Client: What surface does this nanobody cover on its target, a DUF6881 domain-containing protein from Flavobacterium?

Target: MKYYKINWTHEFIEEPFLVFIEINENGFEEKKIEFYKDSVIKIASNDFERETFLNPDKFYIEDYNYQSYKERISAVEISKIYFNMEWEKAIHMQCTNMPL

Starting nanobody: QVQLVESGGRLVQTGGSLRLSCAASGDDFRKTVLGWFRQAPGKEREFVAAISRDGRVTYYADSVAGRFTISRDNAKNTVALQMNSLKPEDTAIYYCAASYIRLREGPYRYWGQGTQVTVSS

Co-folded model of the target and the binder:
């Protein structure tokens, strides 16, 4: 398993500005956390794809190195511990934001 | 995998209108951001327009803003580009593109073969 933090600078109201992903040994996403403006958080895993989706393509870090006039994206590898802390925080936020 | 096929490119007069269509096949069309790019002879391919996965948010290059409209139909797996007030500088091969990464102007992984648009004086 490998873990990545993706920073995405843009003015698109409906896209996340920060994304965390877990990548399996075959290079595919297994968990994703998306942080949106106004404190909205969306998550996806193999068992849960309601508000956002796992990318069905193989992950290549070079696809996350782009800059234009309107957007910039970069990705860095992070530790499992750092990802798991963010994942557990996101799960708690989902439980709080889903009152039933 | 996504497969894309453009249609609708032809010769039109300056000030005319034209609608391009792109048919997609494959799984997970709803999970893609869709875009249109164009390439004039001897120039680099350039961004034209993009549309969000649900079709609610659109983005345009400054050179086409107010003249072009991108739309998508997720039930029919299509994306379209309505081009109004066409100028000779709009002459290019137009490409439909799709991405799961959701960058608007950034790298797209899936591309159509292109359709030629020629705008005459």
């Amino acid at each position: 398993m490998k873990y990545y933090k993706i920073n995405w600078t843009h003015e698109f109201i409906e896209e996340p500005f920060l994304v965390f992903i877990e990548i399996n040994e075959n290079g595919f996403e297994e968990k994703k956390i998306e942080f949106y403006k106004d404190s909205v958080i969306k998550i996806a895993s193999n068992d849960f794809e309601r508000e956002t989706f796992l990318n069905p393509d193989k992950f290549y870090i070079e696809d996350y190195n782009y800059q234009s006039y309107k957007e910039r994206i970069s990705a860095v590898e992070i530790s499992k511990i750092y990802f798991n802390m963010e994942w557990e925080k996101a799960i708690h936020m989902q439980c709080t934001n889903m009152p039933l | 995998q996504v497969q894309l096929v453009e249609s609708g490119g032809r010769l039109v007069q300056t000030g005319g209108s034209l609608r391009l269509s792109c048919a997609a096949s494959g799984d997970d069309f709803r999970k893609t951001v869709l875009g249109w790019f164009r390439q004039a002879p001897g120039k680099e391919r350039e961004f034209v327009a993009a549309i969000s996965r649900d079709g609610r948010v659109t983005y345009y290059a400054d050179s086409v803003a107010g003249r072009f409209t991108i739309s998508r139909d997720n039930a029919k797996n299509t994306v379209a580009l309505q081009m109004n007030s066409l100028k000779p500088e709009d002459t290019a091969i137009y490409y439909c593109a799709a991405s799961y990464i959701r960058l608007r102007e950034g790298p797209y992984r899936y591309w159509g073969q292109g359709t030629q648009v020629t705008v005459s004086s």

Consultant: It covers a patch of loops, strands and helix where acidic residues, including Glu14, Glu15, Glu34, Asp57 and Asp63, mix with aromatics such as Trp8, Phe12, Phe53 and Tyr66. Numbering is sequential along each chain. All structures and binding outcomes here are computed, not measured.

Client: In which direction does Glu105 to Arg, in CDR3, push binding?

Consultant: Downward, in the prediction. Glu105's backbone hydrogen bonds to the target's Tyr66 and Glu71 disappear, and arginine only grazes them. The binder's Pro107 also leaves Tyr66, suggesting an unsettled loop.

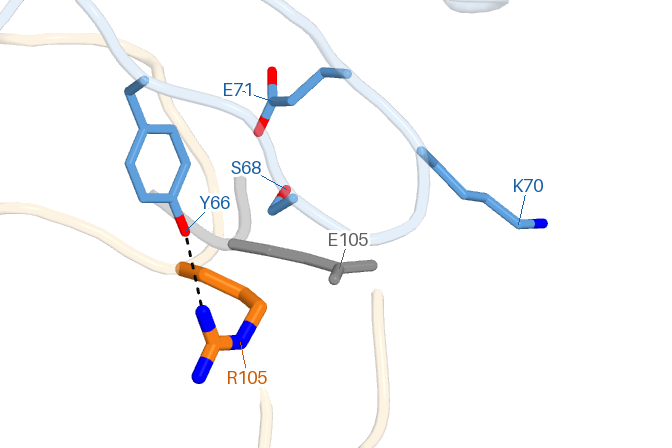
Glu105 to Arg near the target's Tyr66, Ser68, Lys70 and Glu71, with the old side chain gray, the new orange and target residues blue. Throughout, dashed lines are the polar contacts of just the one model drawn; the text follows the consensus of the predictions, so the two can differ.

Client: Is binding preserved, improved or reduced following Val57 to Thr in CDR2 with Arg109 to Lys in CDR3?

Consultant: Predicted to improve, making this candidate the incumbent. Threonine keeps valine's contact with the target's Glu14 and adds a hydrogen bond. Lysine retains the salt bridge to the target's Asp63 but drops arginine's contacts with Asp57, Lys58 and Tyr60. Neither substitution can take the credit alone.

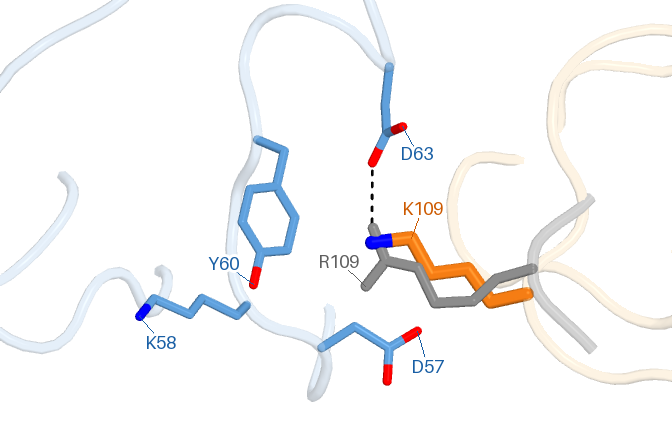
Arg109 to Lys near the target's Asp57, Lys58, Tyr60 and Asp63.

Client: What's the verdict on Tyr100 to Phe, in CDR3?

Consultant: Indifferent: no real predicted change, so the incumbent stays. The ring still lies against the target's Asn55, Pro56 and Asp57, losing only Phe53. The hydroxyl seems dispensable.

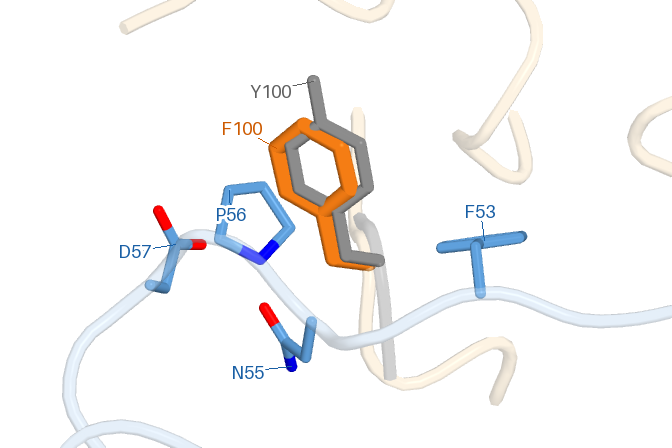
Tyr100 to Phe near the target's Phe53, Asn55, Pro56 and Asp57.

Client: Is Ser52 to His, in CDR2, deleterious?

Consultant: Yes, it is predicted to be. Serine hydrogen-bonds to the target's Glu14, whereas histidine bonds to Glu15, and the binder's Thr57 loses its own Glu14 bond. The larger ring may disturb its neighbors.

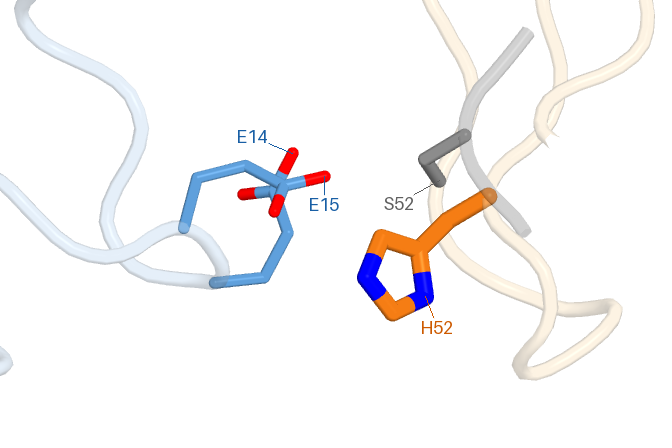
Ser52 to His near the target's Glu14 and Glu15.

Client: Which way does Arg102 to Lys, in CDR3, move binding?

Consultant: Downward, as modelled. Lysine keeps the contact with the target's Trp8 and the salt bridges to Glu15 and Glu34, even adding Pro16 and a hydrogen bond to Tyr36. These contacts don't explain the decline.

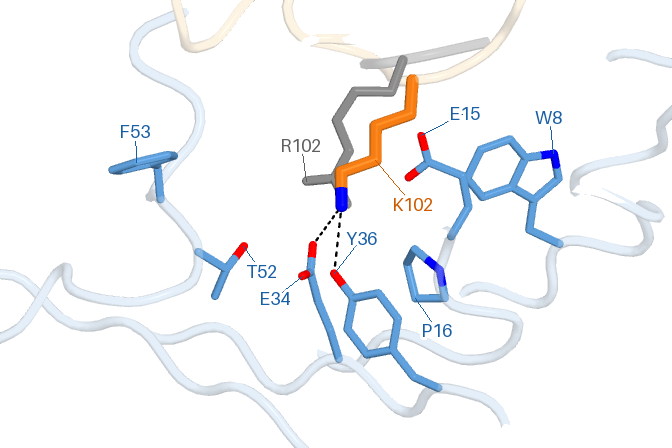
Arg102 to Lys near the target's Trp8, Glu15, Pro16, Glu34 and Tyr36.

Client: How does binding fare with Arg53 to His in CDR2 and Arg104 to Asp in CDR3?

Consultant: It is predicted to fall. Histidine still touches the target's Phe53. Aspartate gives up Arg104's contact with the target's Phe12, salt bridges to Glu14 and Glu15, and backbone hydrogen bond to Glu71. A short acid among glutamates is a plausible culprit, though the pairing leaves that uncertain.

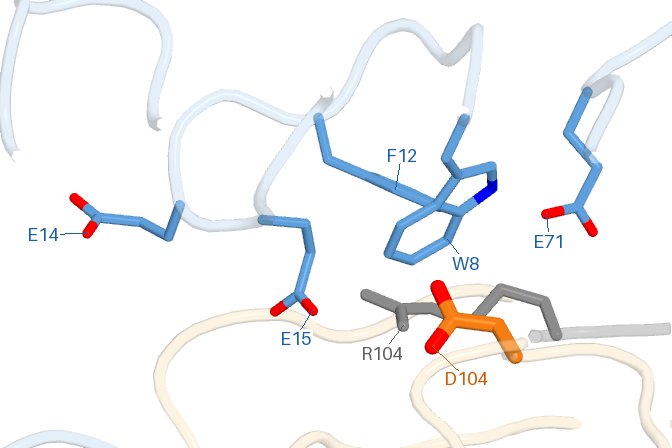
Arg104 to Asp near the target's Phe12, Glu14, Glu15 and Glu71.

Client: What's the verdict on Ser52 to Arg?

Consultant: Very unfavorable: much weaker predicted binding. Arginine replaces serine's hydrogen bond with salt bridges to the target's Glu14 and Glu15. However, the binder's Thr57 and Arg104 lose their bonds to Glu14, and Arg102 leaves the target's Trp8. As with histidine, crowding may outweigh the new contacts.

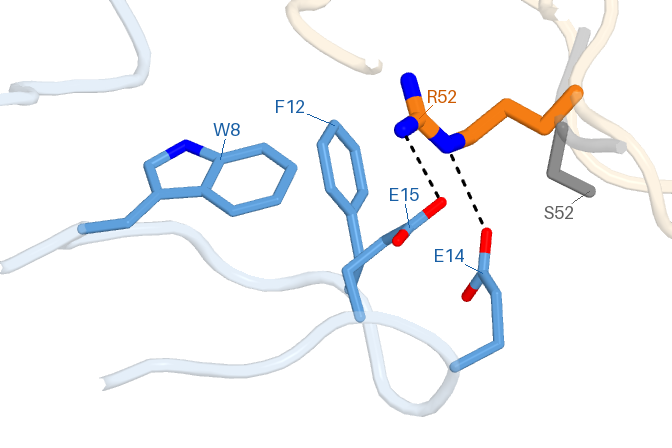
Ser52 to Arg near the target's Trp8, Phe12, Glu14 and Glu15.

Client: Is Arg102 to Tyr with Tyr110 to Arg, both in CDR3, harmful?

Consultant: Yes, by prediction. Tyr102 touches the target's Trp8, Pro16 and Val19 and hydrogen-bonds to Glu34, but cannot form arginine's salt bridges. Arg110 swaps ring contact and a hydrogen bond with the target's Asp57 for a salt bridge. Either could be responsible.

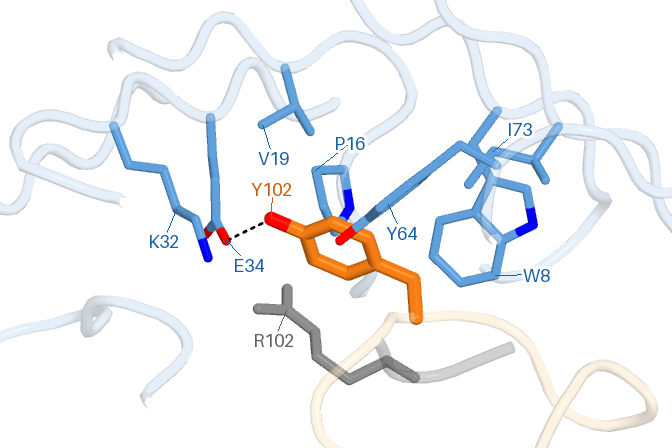
Arg102 to Tyr near the target's Trp8, Pro16, Val19 and Glu34.

Client: In which direction does Glu105 to Ile push binding?

Consultant: Nowhere; the prediction stays about level and the incumbent stands. Isoleucine rests against the target's Tyr69 and Lys70 and, unlike arginine, keeps the backbone hydrogen bond to Glu71. That bond may matter more than the negative charge.

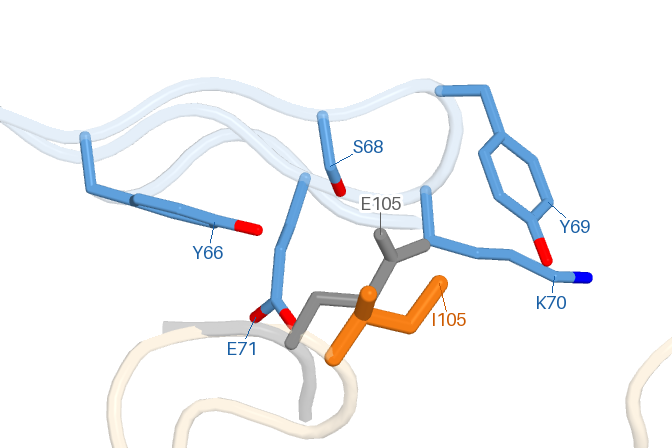
Glu105 to Ile near the target's Tyr69, Lys70 and Glu71.

Client: Is binding preserved, improved or reduced following Leu103 to Tyr, in CDR3?

Consultant: Reduced, in the model. Leucine nestles among the target's Trp8, Tyr66, Glu71 and Ile73. Tyrosine gains a hydrogen bond to the target's Asp63 backbone but loses Trp8 and Glu71, so the smaller aliphatic chain probably fits better.

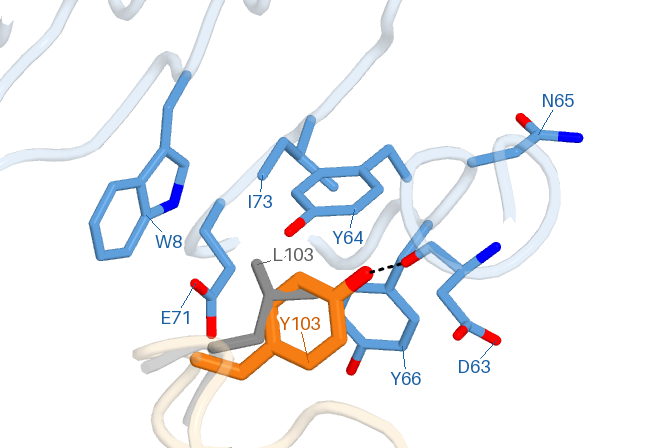
Leu103 to Tyr near the target's Trp8, Asp63, Tyr66, Glu71 and Ile73.

Client: What's the verdict on Ser52 to Ile with Arg56 to Ser, both in CDR2?

Consultant: Indifferent: predicted binding hardly changes, and neither is kept. Isoleucine touches the target's Glu14 without serine's hydrogen bond. Arg56 only brushes the target's Ile13 and Glu14, and its replacement makes no lasting contact. Position 52 may accept a compact branched chain, unless the substitutions offset each other.

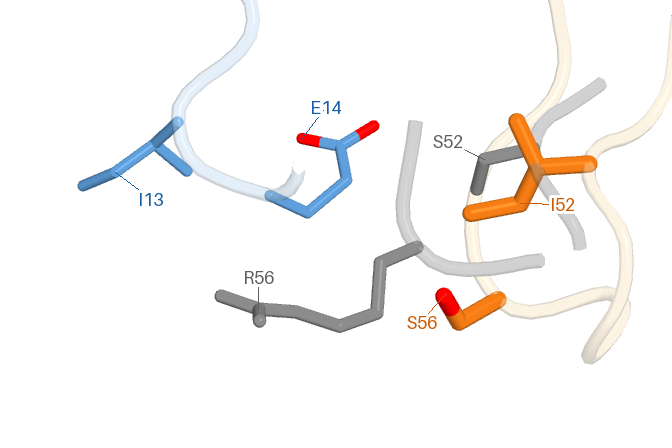
Ser52 to Ile and Arg56 to Ser near the target's Ile13 and Glu14.

Client: Is Tyr59 to His, in CDR2, deleterious?

Consultant: No, it is predicted to be neutral, leaving the incumbent in place. Tyrosine touches the target's Phe12 and Lys70, histidine only Lys70. Reaching Phe12 from here appears optional.

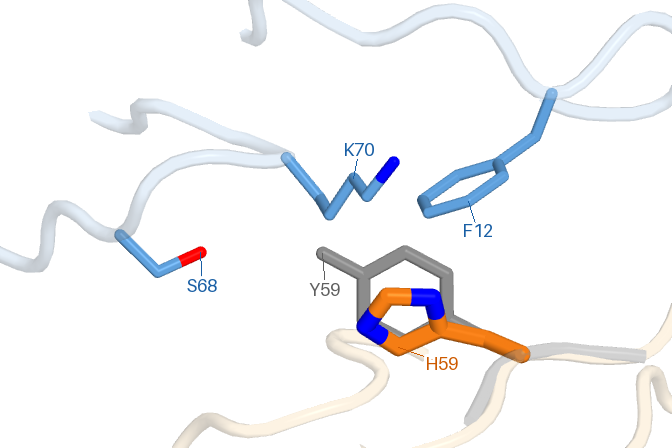
Tyr59 to His near the target's Phe12 and Lys70.

Client: Where does Arg104 to Leu take binding?

Consultant: Upward, as computed, and this becomes the incumbent. Leucine forfeits the salt bridges to the target's Glu14 and Glu15 but keeps the Phe12 contact and backbone hydrogen bond to Glu71, both of which aspartate loses. The binder's Arg56 now pairs with Glu14. Nonpolar contact therefore seems more useful than charge at 104.

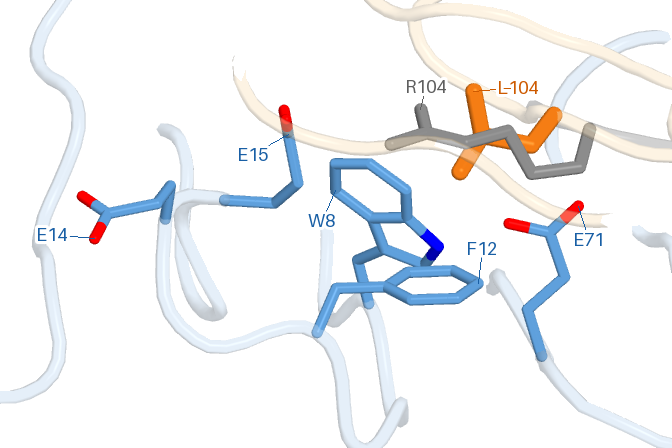
Arg104 to Leu near the target's Phe12, Glu14, Glu15 and Glu71.

Client: How does binding fare after Lys109 to Tyr?

Consultant: It is predicted to weaken. In the incumbent, lysine forms a salt bridge with the target's Asp57; tyrosine instead hydrogen-bonds to Asp63. The binder's Arg56 also loses its bridge to the target's Glu14. A positive charge probably suits these aspartates better.

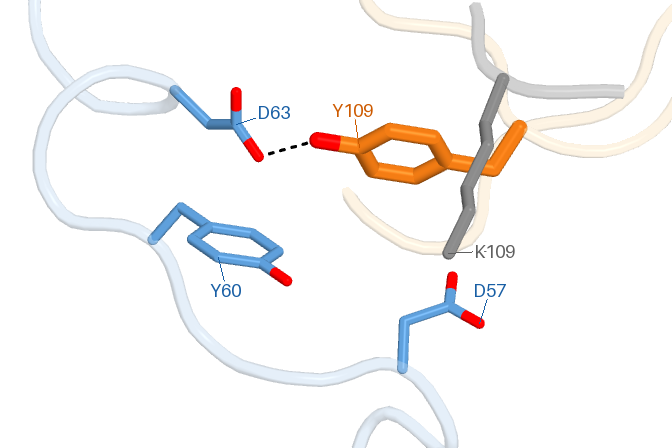
Lys109 to Tyr near the target's Asp57, Tyr60 and Asp63.

Client: What's the verdict on Arg102 to Lys with Leu104 in place?

Consultant: Unfavorable again: weaker predicted binding. Lysine matches arginine's contacts with the target's Trp8, Pro16, Glu15 and Glu34 and adds a hydrogen bond to Tyr36. Arginine's broad, flat guanidinium group may fit better, but the contacts don't show why.

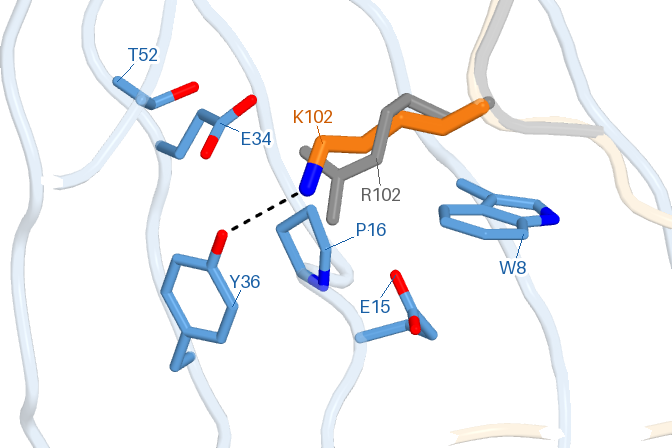
Arg102 to Lys near the target's Trp8, Glu15, Pro16, Glu34 and Tyr36.

Client: Is Arg53 to Trp deleterious?

Consultant: No; it is predicted to be advantageous, and is kept. Tryptophan loses arginine's hydrogen bond to the target's Thr52 but stays against Phe53, where a broad aromatic face plausibly helps. Meanwhile, the binder's Arg102 gains a hydrogen bond to the target's Tyr36, and Glu105 settles against the target's Tyr69 and Lys70.

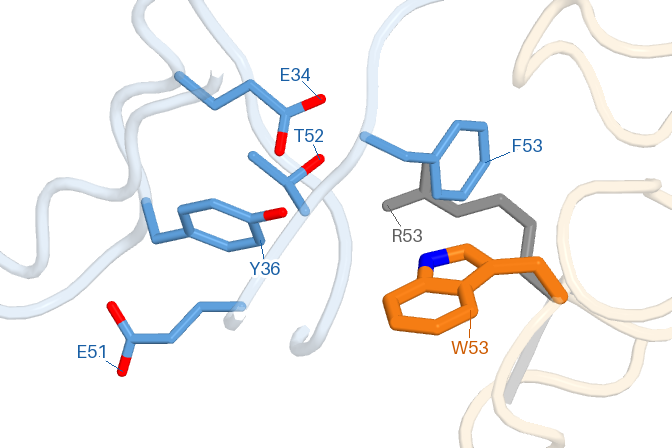
Arg53 to Trp near the target's Tyr36, Thr52 and Phe53.

Client: Which design comes out best?

Consultant: That one, carrying Arg53 to Trp, Val57 to Thr, Arg104 to Leu and Arg109 to Lys. Its interface is confidently modelled, and its predicted binding is far better than the starting nanobody's.

Final nanobody: QVQLVESGGRLVQTGGSLRLSCAASGDDFRKTVLGWFRQAPGKEREFVAAISWDGRTTYYADSVAGRFTISRDNAKNTVALQMNSLKPEDTAIYYCAASYIRLLEGPYKYWGQGTQVTVSS

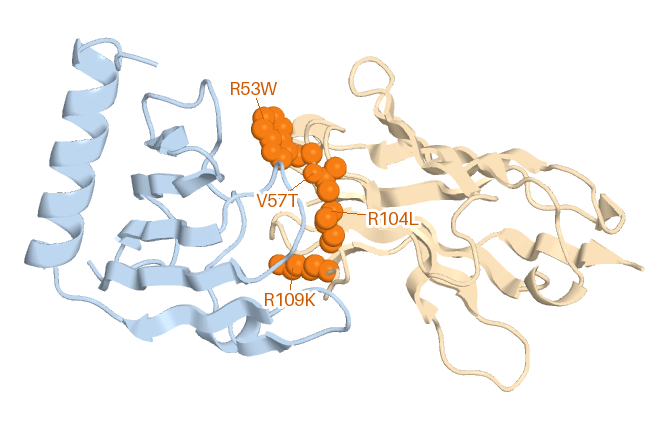
The whole final complex, with the target pale blue, the binder pale orange and side chains that differ from the start as orange spheres.

Client: So what does this target want from a binder?

Consultant: The predictions favor a CDR3 with arginine at 102, reaching the target's Trp8, Glu15 and Glu34, and leucines at 103 and 104, against its Trp8, Ile73 and Phe12. Backbone hydrogen bonds from binder positions 104 and 105 to the target's Glu71 look worth preserving. They also favor an aromatic ring at 100 and a positive charge at 109, both near the target's Asp57.

In CDR2, they favor tryptophan at 53 against the target's Phe53 and a compact residue at 52. Threonine at 57, beside the target's Glu14 and Glu15, has support only in combination with Lys109.

They disfavor histidine and especially arginine at 52, lysine at 102, tyrosine at 103 or 109, arginine at 105, and possibly aspartate at 104. Acidic as this surface is, adding positive charge does not reliably improve predicted binding; fit against its aromatic residues appears to matter too.